# Substitutions in a nanobody against an MmcQ/YjbR family DNA-binding protein

Target, an MmcQ/YjbR family DNA-binding protein: MTLFDRKTFDRVLGEWPGVRFVDQWDSHVAKVGDKVFAVLGEREDWRLVVKCSEESFEILTSLEGIAQAPYFAKRKWISIGDHSPLEQEELEHYVRRSYELVAAGLTKKLRGELGIVIDNAPRL

Starting nanobody (VHH): EVQLVESGGGLVQTGDSLRLSCAASGSTSGILVMAWFRQAPGKQRELVARVNYLGIPNYADFAKVRFTISRDTAKQTVYLQMSSLRPEDTAVYYCAVLRRVTIYWGQGTQVTVSS

Folding the sequences together gives this model.
Amino acid sequence: MTLFDRKTFDRVLGEWPGVRFVDQWDSHVAKVGDKVFAVLGEREDWRLVVKCSEESFEILTSLEGIAQAPYFAKRKWISIGDHSPLEQEELEHYVRRSYELVAAGLTKKLRGELGIVIDNAPRL
Amino acid sequence: EVQLVESGGGLVQTGDSLRLSCAASGSTSGILVMAWFRQAPGKQRELVARVNYLGIPNYADFAKVRFTISRDTAKQTVYLQMSSLRPEDTAVYYCAVLRRVTIYWGQGTQVTVSS
């Protein structure tokens, strides 16, 4: 099963420090600390909403099934549909990147309390 | 891994045309997107144009009329045809390629448009 499956989504993301899940607005939401970093949409099609870098935004949104996420216009958030050309390993990469980007915005104190260690090397 | 070789930059006059090329070599199977970005002095790097693996192009607003991106899939080469160049197009132009989870970047080619 892929990250578009709730059980797989929870299993993969739940191993990361500070991750919690809540259901809100017809979606399954992953948070690190008090901040959203991934949303699994469940309406009529499955989609995965994550934060990305400016350059990844410009490049990924040229692919079918990937577009700017609604309600996140000021920040680079993308919606990845289950018909996109990204495979499971690539999906896991971009969700992990979202976690890292969002966690970097938490205070150093909170990251320490949650046990979060972030790799600062620039990547996608 | 992917290596990118850019060419075609130079000094030109306002109104001139210029064609940039970027050839990808190495592990080039599975390239999903090829793109051109530019960075003018003191400015942030910005998208110019992109083309995906299906050959579908997309352009920044400033490029829609004057620039054309194209891809030769057999050569894994992306082109940027620039027409009616203006001094504000002066920048380092960078090729970018998405393969798997990695964006590969060229070293850039300088385009200078004199008035």

The site comprises the target's helical stretch from Glu55 to Ser62, loop residues Leu63 and Glu64, and a neighboring patch from Pro85 to Tyr94. Target Ile59 and Leu63 offer hydrophobic surface among several glutamates. The nanobody meets the site with all three binding loops (CDRs) and framework residues Phe37, Leu47 and Trp105.

Numbering is sequential along each chain and follows no antibody scheme. All structures and binding outcomes here are computed predictions, with no measurements behind them.

## Tyr53→Phe

Binder Tyr53, in CDR2, rests against target Leu63, Glu64 and Pro85 and hydrogen-bonds to Glu64. Scoring of Tyr53→Phe places its predicted binding far below that of the starting design, which is retained.

No reliable bound arrangement emerges. Phenylalanine lacks only the hydroxyl, which suggests that the hydrogen bond helps anchor this loop.

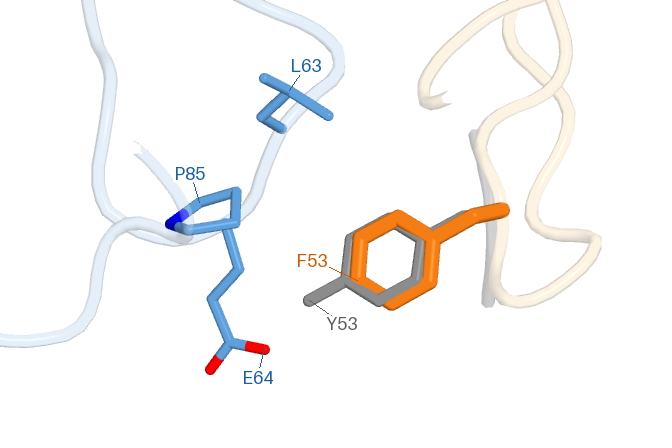
Tyr53→Phe beside target Leu63, Glu64 and Pro85, with the old side chain gray, the new one orange and target residues blue. Dashes in these pictures mark polar contacts in a single prediction; some don't hold up in repeat predictions, and the text doesn't count them.

## Pro57→Lys

Binder Pro57, in CDR2, has no consistent contact with the target. With lysine here, modelled binding holds about steady, and the substitution is not kept.

Lysine does not engage the target either, which probably explains the result. Elsewhere, binder Arg50 gains a hydrogen bond to the target's Thr61 backbone and binder Ile103 meets target Ser56, without evident benefit.

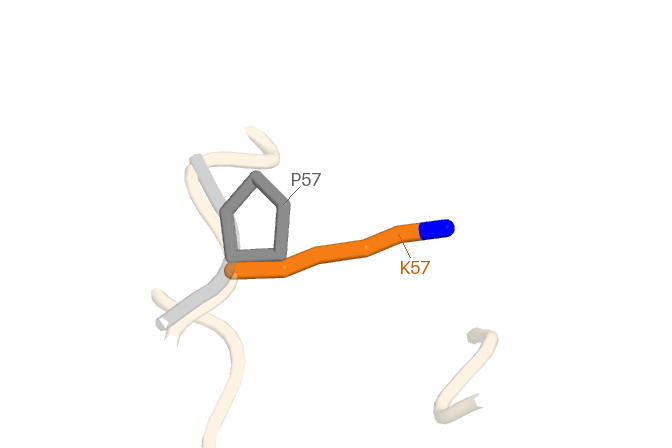
Pro57→Lys, with no target residue near enough to draw.

## Leu54→Lys

Binder Leu54, in CDR2, only grazes target Glu64. The Leu54→Lys variant is a stronger predicted binder than the starting design and becomes the best design so far.

Lys54 forms a salt bridge with target Glu64, while binder Ile103 loses contact with target Leu124. A flexible, positive side chain likely suits this acidic neighbor better than a hydrocarbon does. Lys54 is carried forward.

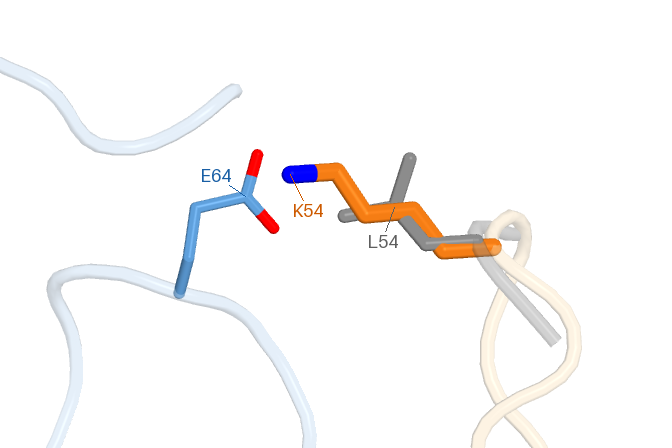
Leu54→Lys beside target Glu64.

## Tyr53→Phe + Leu98→His

This design changes binder Tyr53, the hydrogen-bond partner of target Glu64, together with CDR3 Leu98, which lies against target Ile59. The computed effect on binding is strongly detrimental, and neither substitution is kept.

Phe53 still touches target Leu63 and Pro85 but loses Glu64. His98 contacts target Ile59 and Leu60 and hydrogen-bonds to Tyr94. Tyr53→Phe is costly alone and could account for the decline, so the histidine's contribution is unknown.

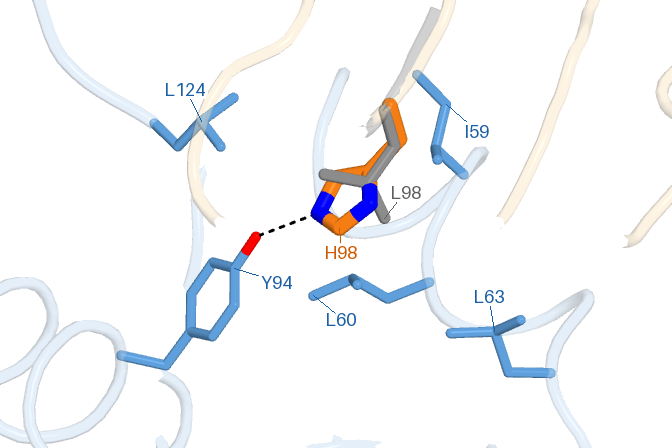
Leu98→His among target Ile59, Leu60, Leu63, Tyr94 and Leu124.

## Leu32→Ile + Ile103→Pro

Binder Leu32, in CDR1, touches target Leu63, and binder Ile103, in CDR3, touches target Ile59. Should both substitutions be made, recognition is expected to deteriorate sharply from the best design so far, so they are set aside.

The complex cannot be modelled with confidence. Isoleucine moves a branch toward the backbone, while proline restricts the backbone and removes its amide hydrogen. Either could disturb the hydrophobic fit, and this design does not separate them.

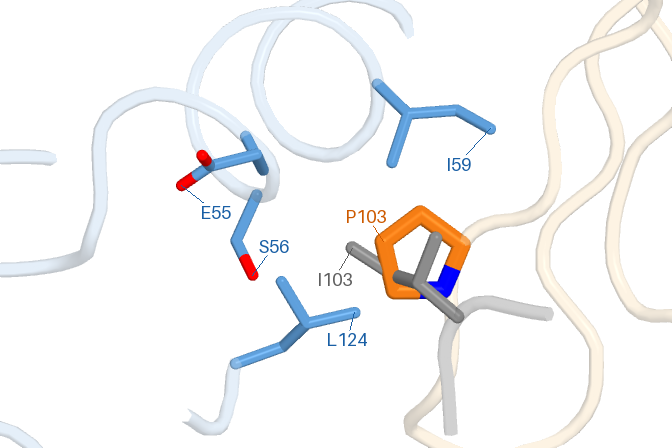
Ile103→Pro near target Glu55, Ser56, Ile59 and Leu124.

## Asn58→Lys

Binder Asn58, in CDR2, makes no lasting target contact. Asn58→Lys ranks below the best design so far in predicted binding, and asparagine stays.

Lys58 hydrogen-bonds to the target's Thr61 backbone and touches Ser62, while binder Arg50 gains a salt bridge to target Glu58. These added contacts do not explain the loss. One possibility is that Lys58 and Arg50 crowd like charges onto the same stretch of helix.

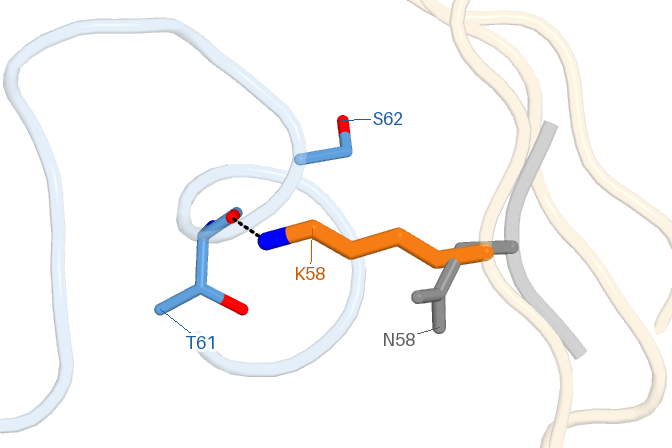
Asn58→Lys beside target Thr61 and Ser62.

## Ile103→Leu

Binder Ile103 sits against target Ile59, and leucine offers the same volume with different branching. With Ile103→Leu, modelled binding drops relative to the best design so far, so isoleucine remains.

Leu103 also contacts target Ile59, so the partners alone give no explanation. Isoleucine's branching next to the backbone may better suit the local shape.

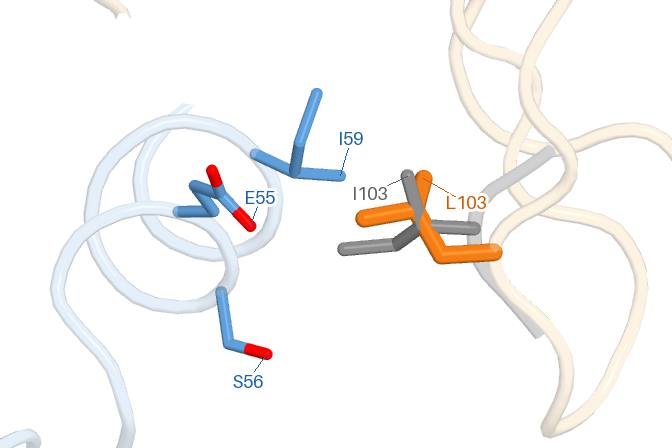
Ile103→Leu near target Glu55, Ser56 and Ile59.

## Arg50→Gly + Leu98→Ile

Binder Arg50, in CDR2, lies against target Glu58 and Ser62 and hydrogen-bonds to Thr61 and the Glu58 backbone. Binder Leu98 touches target Ile59. Set against the best design so far, the Arg50→Gly + Leu98→Ile variant is a much weaker predicted binder and is dropped.

It yields no dependable binding geometry. The pair removes polar contacts and reshapes a hydrophobic side chain at once, so this result alone cannot assign the cost.

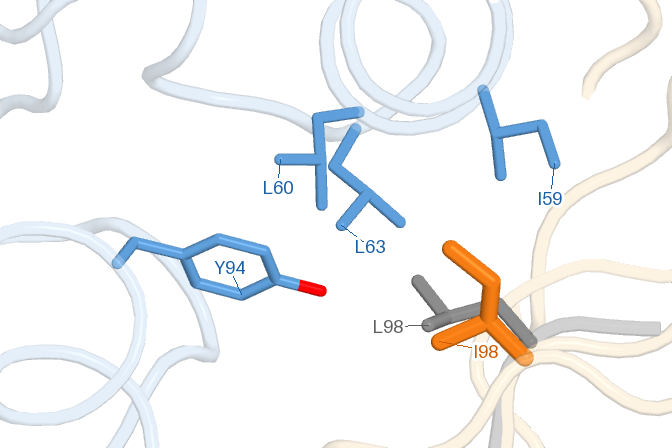
Leu98→Ile among target Ile59, Leu60, Leu63 and Tyr94.

## Tyr53→Ser

Binder Tyr53 spans target Leu63, Glu64 and Pro85, and serine offers a hydroxyl without the ring. The predicted effect of Tyr53→Ser is highly unfavorable, leaving the best design so far unchanged.

The nanobody's placement becomes uncertain. Serine is probably too short to reproduce tyrosine's bond to target Glu64 or its packing. Together with the phenylalanine result, this suggests that both ring and hydroxyl matter.

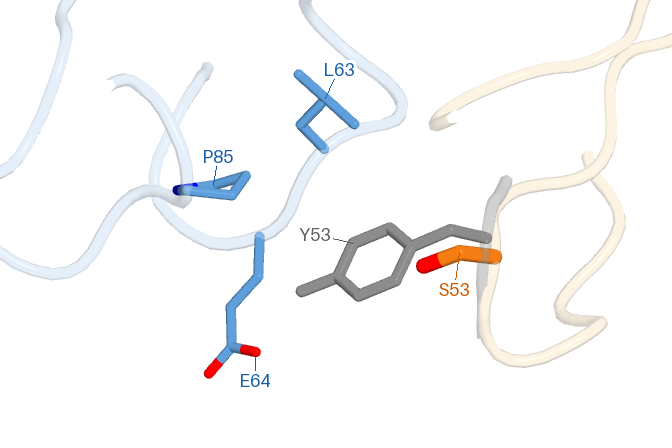
Tyr53→Ser beside target Leu63, Glu64 and Pro85.

## Val33→Leu

Binder Val33, in CDR1, contacts target Ile59 and Leu63. Should it become leucine, recognition is expected to fall far below that of the best design so far, so valine stays.

No convincing complex is obtained. A likely reading is that valine fits closely here, leaving little room for a longer side chain, even a hydrophobic one.

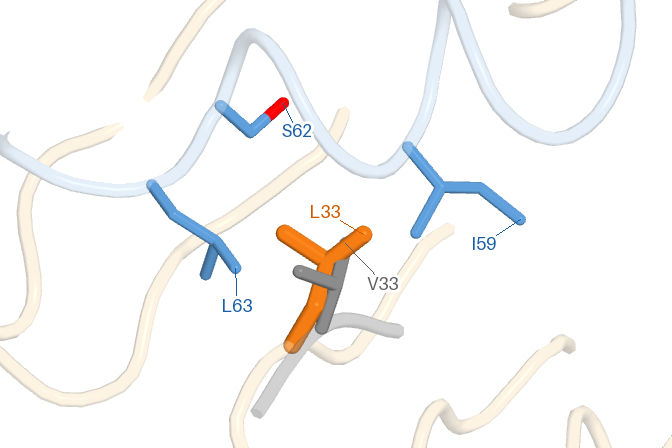
Val33→Leu near target Ile59, Ser62 and Leu63.

## Arg100→Tyr

Binder Arg100, in CDR3, forms salt bridges with target Glu89 and Glu90 in the starting design, but only brushes Glu90 and Tyr94 in the best design so far. Scoring puts Arg100→Tyr about level with the latter in predicted binding, and arginine is retained.

Tyr100 skims the same residues, and binder Val101 gains contact with target Tyr94. The position seems loosely engaged, with its charge dispensable in this setting.

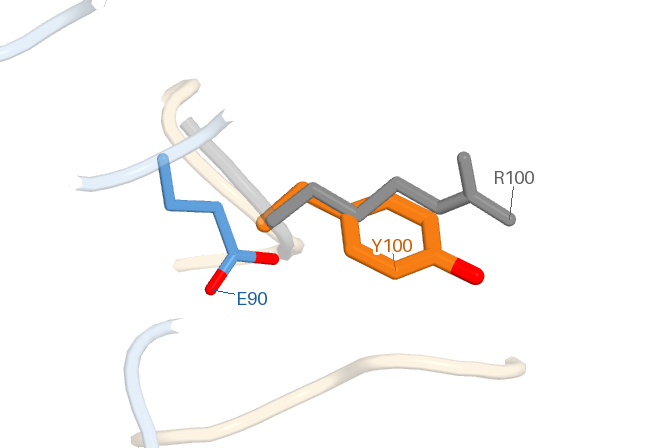
Arg100→Tyr beside target Glu90.

## Arg50→Gly

Here the only change removes the side chain of binder Arg50, which engages target Glu58, Thr61 and Ser62. Modelled binding stays close to that of the best design so far, and glycine is not adopted.

Gly50 has no persistent target contact, while binder Arg100 gains a salt bridge to target Glu90 and binder Ile103 regains target Leu124. Arg50's hydrogen bonds apparently bring little net benefit. The earlier loss with Arg50→Gly + Leu98→Ile therefore points to Leu98→Ile, alone or in combination.

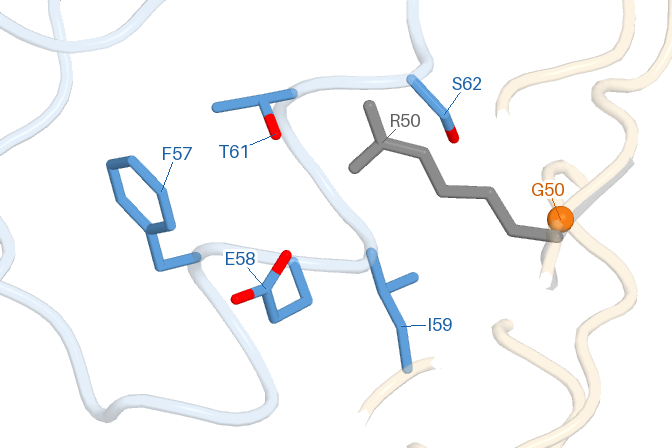
Arg50→Gly facing target Phe57, Glu58, Ile59, Thr61 and Ser62.

## Thr102→Leu

Binder Thr102 lies in CDR3 and has no regular contact with the target. The Thr102→Leu variant is a far weaker predicted binder than the best design so far and is discarded.

Leu102 also stays off the target, and binder Arg100 gains a salt bridge to target Glu90, so the contacts leave the loss unexplained. Threonine may support the conformation that presents its neighbors, Val101 and Ile103.

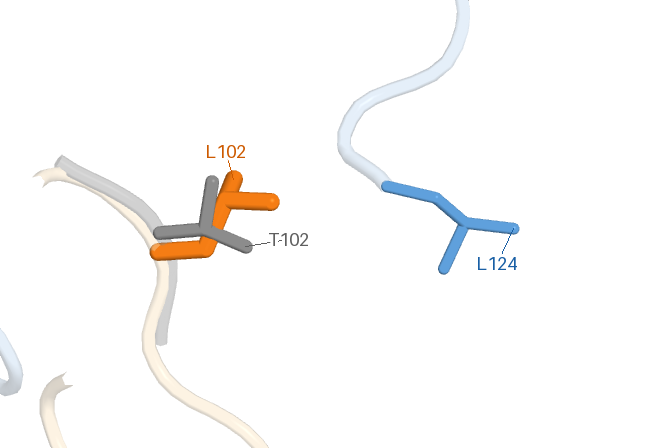
Thr102→Leu with target Leu124.

## Ile103→Phe

Ile103→Phe puts an aromatic ring where the binder's isoleucine meets target Ile59. The computed effect on binding is severely detrimental, and the best design so far stands.

The bound orientation is no longer well defined, perhaps because the ring is too bulky. Since leucine also does worse, the position appears to need isoleucine's shape as well as its hydrophobicity.

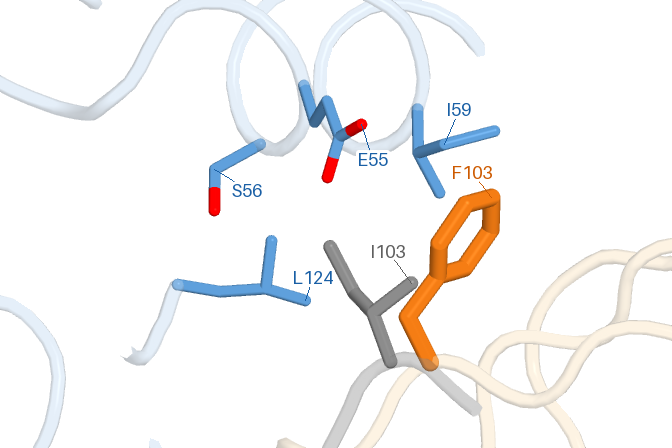
Ile103→Phe near target Glu55, Ser56, Ile59 and Leu124.

## Arg50→Thr

Binder Arg50 reaches target Glu58, Thr61 and Ser62 with a long, charged side chain. Should threonine replace it, recognition is expected to improve, and Thr50 joins Lys54 in the new best design so far.

Thr50 rests on target Ser62 without arginine's hydrogen bonds, and binder Lys54 adds packing against target Glu64. Because glycine is neutral, removing arginine seems insufficient by itself. A compact side chain may preserve some packing and backbone order while costing less to immobilize.

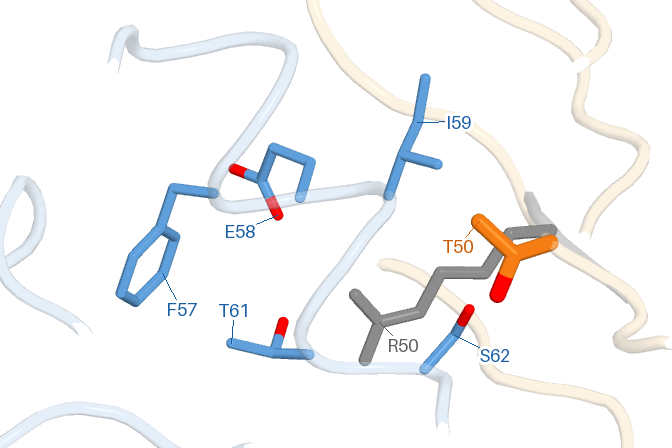
Arg50→Thr facing target Phe57, Glu58, Ile59, Thr61 and Ser62.

## Gly30→Arg + Asn58→Lys

Neither binder Gly30, in CDR1, nor binder Asn58, in CDR2, consistently touches the target. Scoring places the pair of substitutions above the best design so far in predicted binding, and both are kept.

Arg30 lies against target Glu87 and Glu90, forms salt bridges with them and hydrogen-bonds to the Pro85 backbone. Lys58 hydrogen-bonds to target Thr61 and the Glu58 backbone, and binder Val101 gains target Tyr94.

Arginine plausibly complements the acidic patch. Lys58, unfavorable alongside Arg50, now takes over that residue's former hydrogen-bond partners, so Thr50 may have made room for it. Neither substitution is tested alone on this background, so the credit cannot be divided.

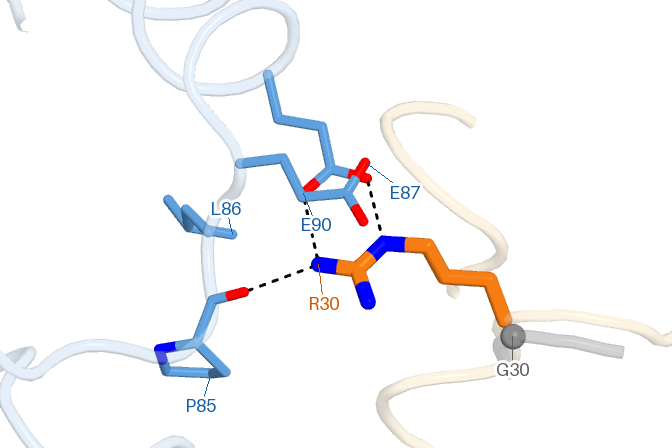
Gly30→Arg beside target Pro85, Leu86, Glu87 and Glu90.

## Gly30→Arg + Arg50→Thr + Leu54→Lys + Asn58→Lys

The best design overall carries these four substitutions. Its predicted binding is far better than the starting design's, and its interface is modelled with confidence.

Final sequence: EVQLVESGGGLVQTGDSLRLSCAASGSTSRILVMAWFRQAPGKQRELVATVNYKGIPKYADFAKVRFTISRDTAKQTVYLQMSSLRPEDTAVYYCAVLRRVTIYWGQGTQVTVSS

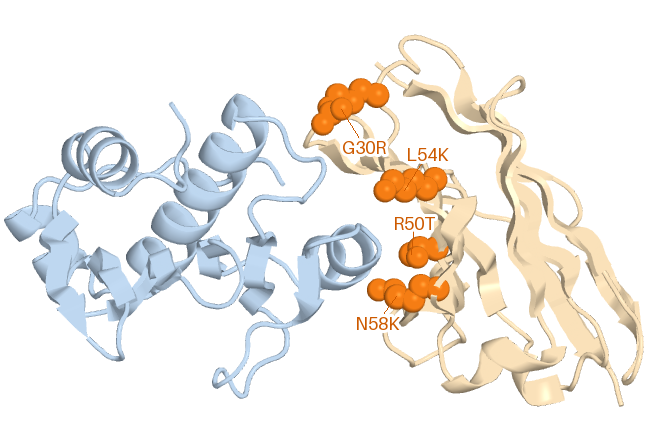
The final complex, with the target pale blue, the binder pale orange and the side chains of binder Arg30, Thr50, Lys54 and Lys58 as orange spheres.

## What this target wants from a binder

The predictions favor a closely fitted hydrophobic center, with binder Leu32, Val33, Phe37, Leu98 and Ile103 covering target Ile59 and Leu63. Single substitutions support keeping valine at 33 and isoleucine at 103. The evidence for Leu32 and Leu98 comes from paired changes, and Phe37 is untested. Next to this center, binder position 53 favors tyrosine, whose ring provides packing while its hydroxyl reaches target Glu64.

Around the edge, the predictions favor positive side chains with suitable partners: binder Lys54 at target Glu64 and, as a jointly tested pair, binder Arg30 at target Glu87 and Glu90 with binder Lys58 at target Thr61 and the Glu58 backbone. Compact threonine is preferred at binder position 50. Added charge with no partner, as at binder position 57, brings no predicted gain.

The binder changes to avoid, on these predictions, are enlarging Val33, reshaping Ile103, stripping the ring or hydroxyl from Tyr53, and combining Lys58 with Arg50. Thr102 is also worth preserving, since leucine there is costly even without a direct target contact.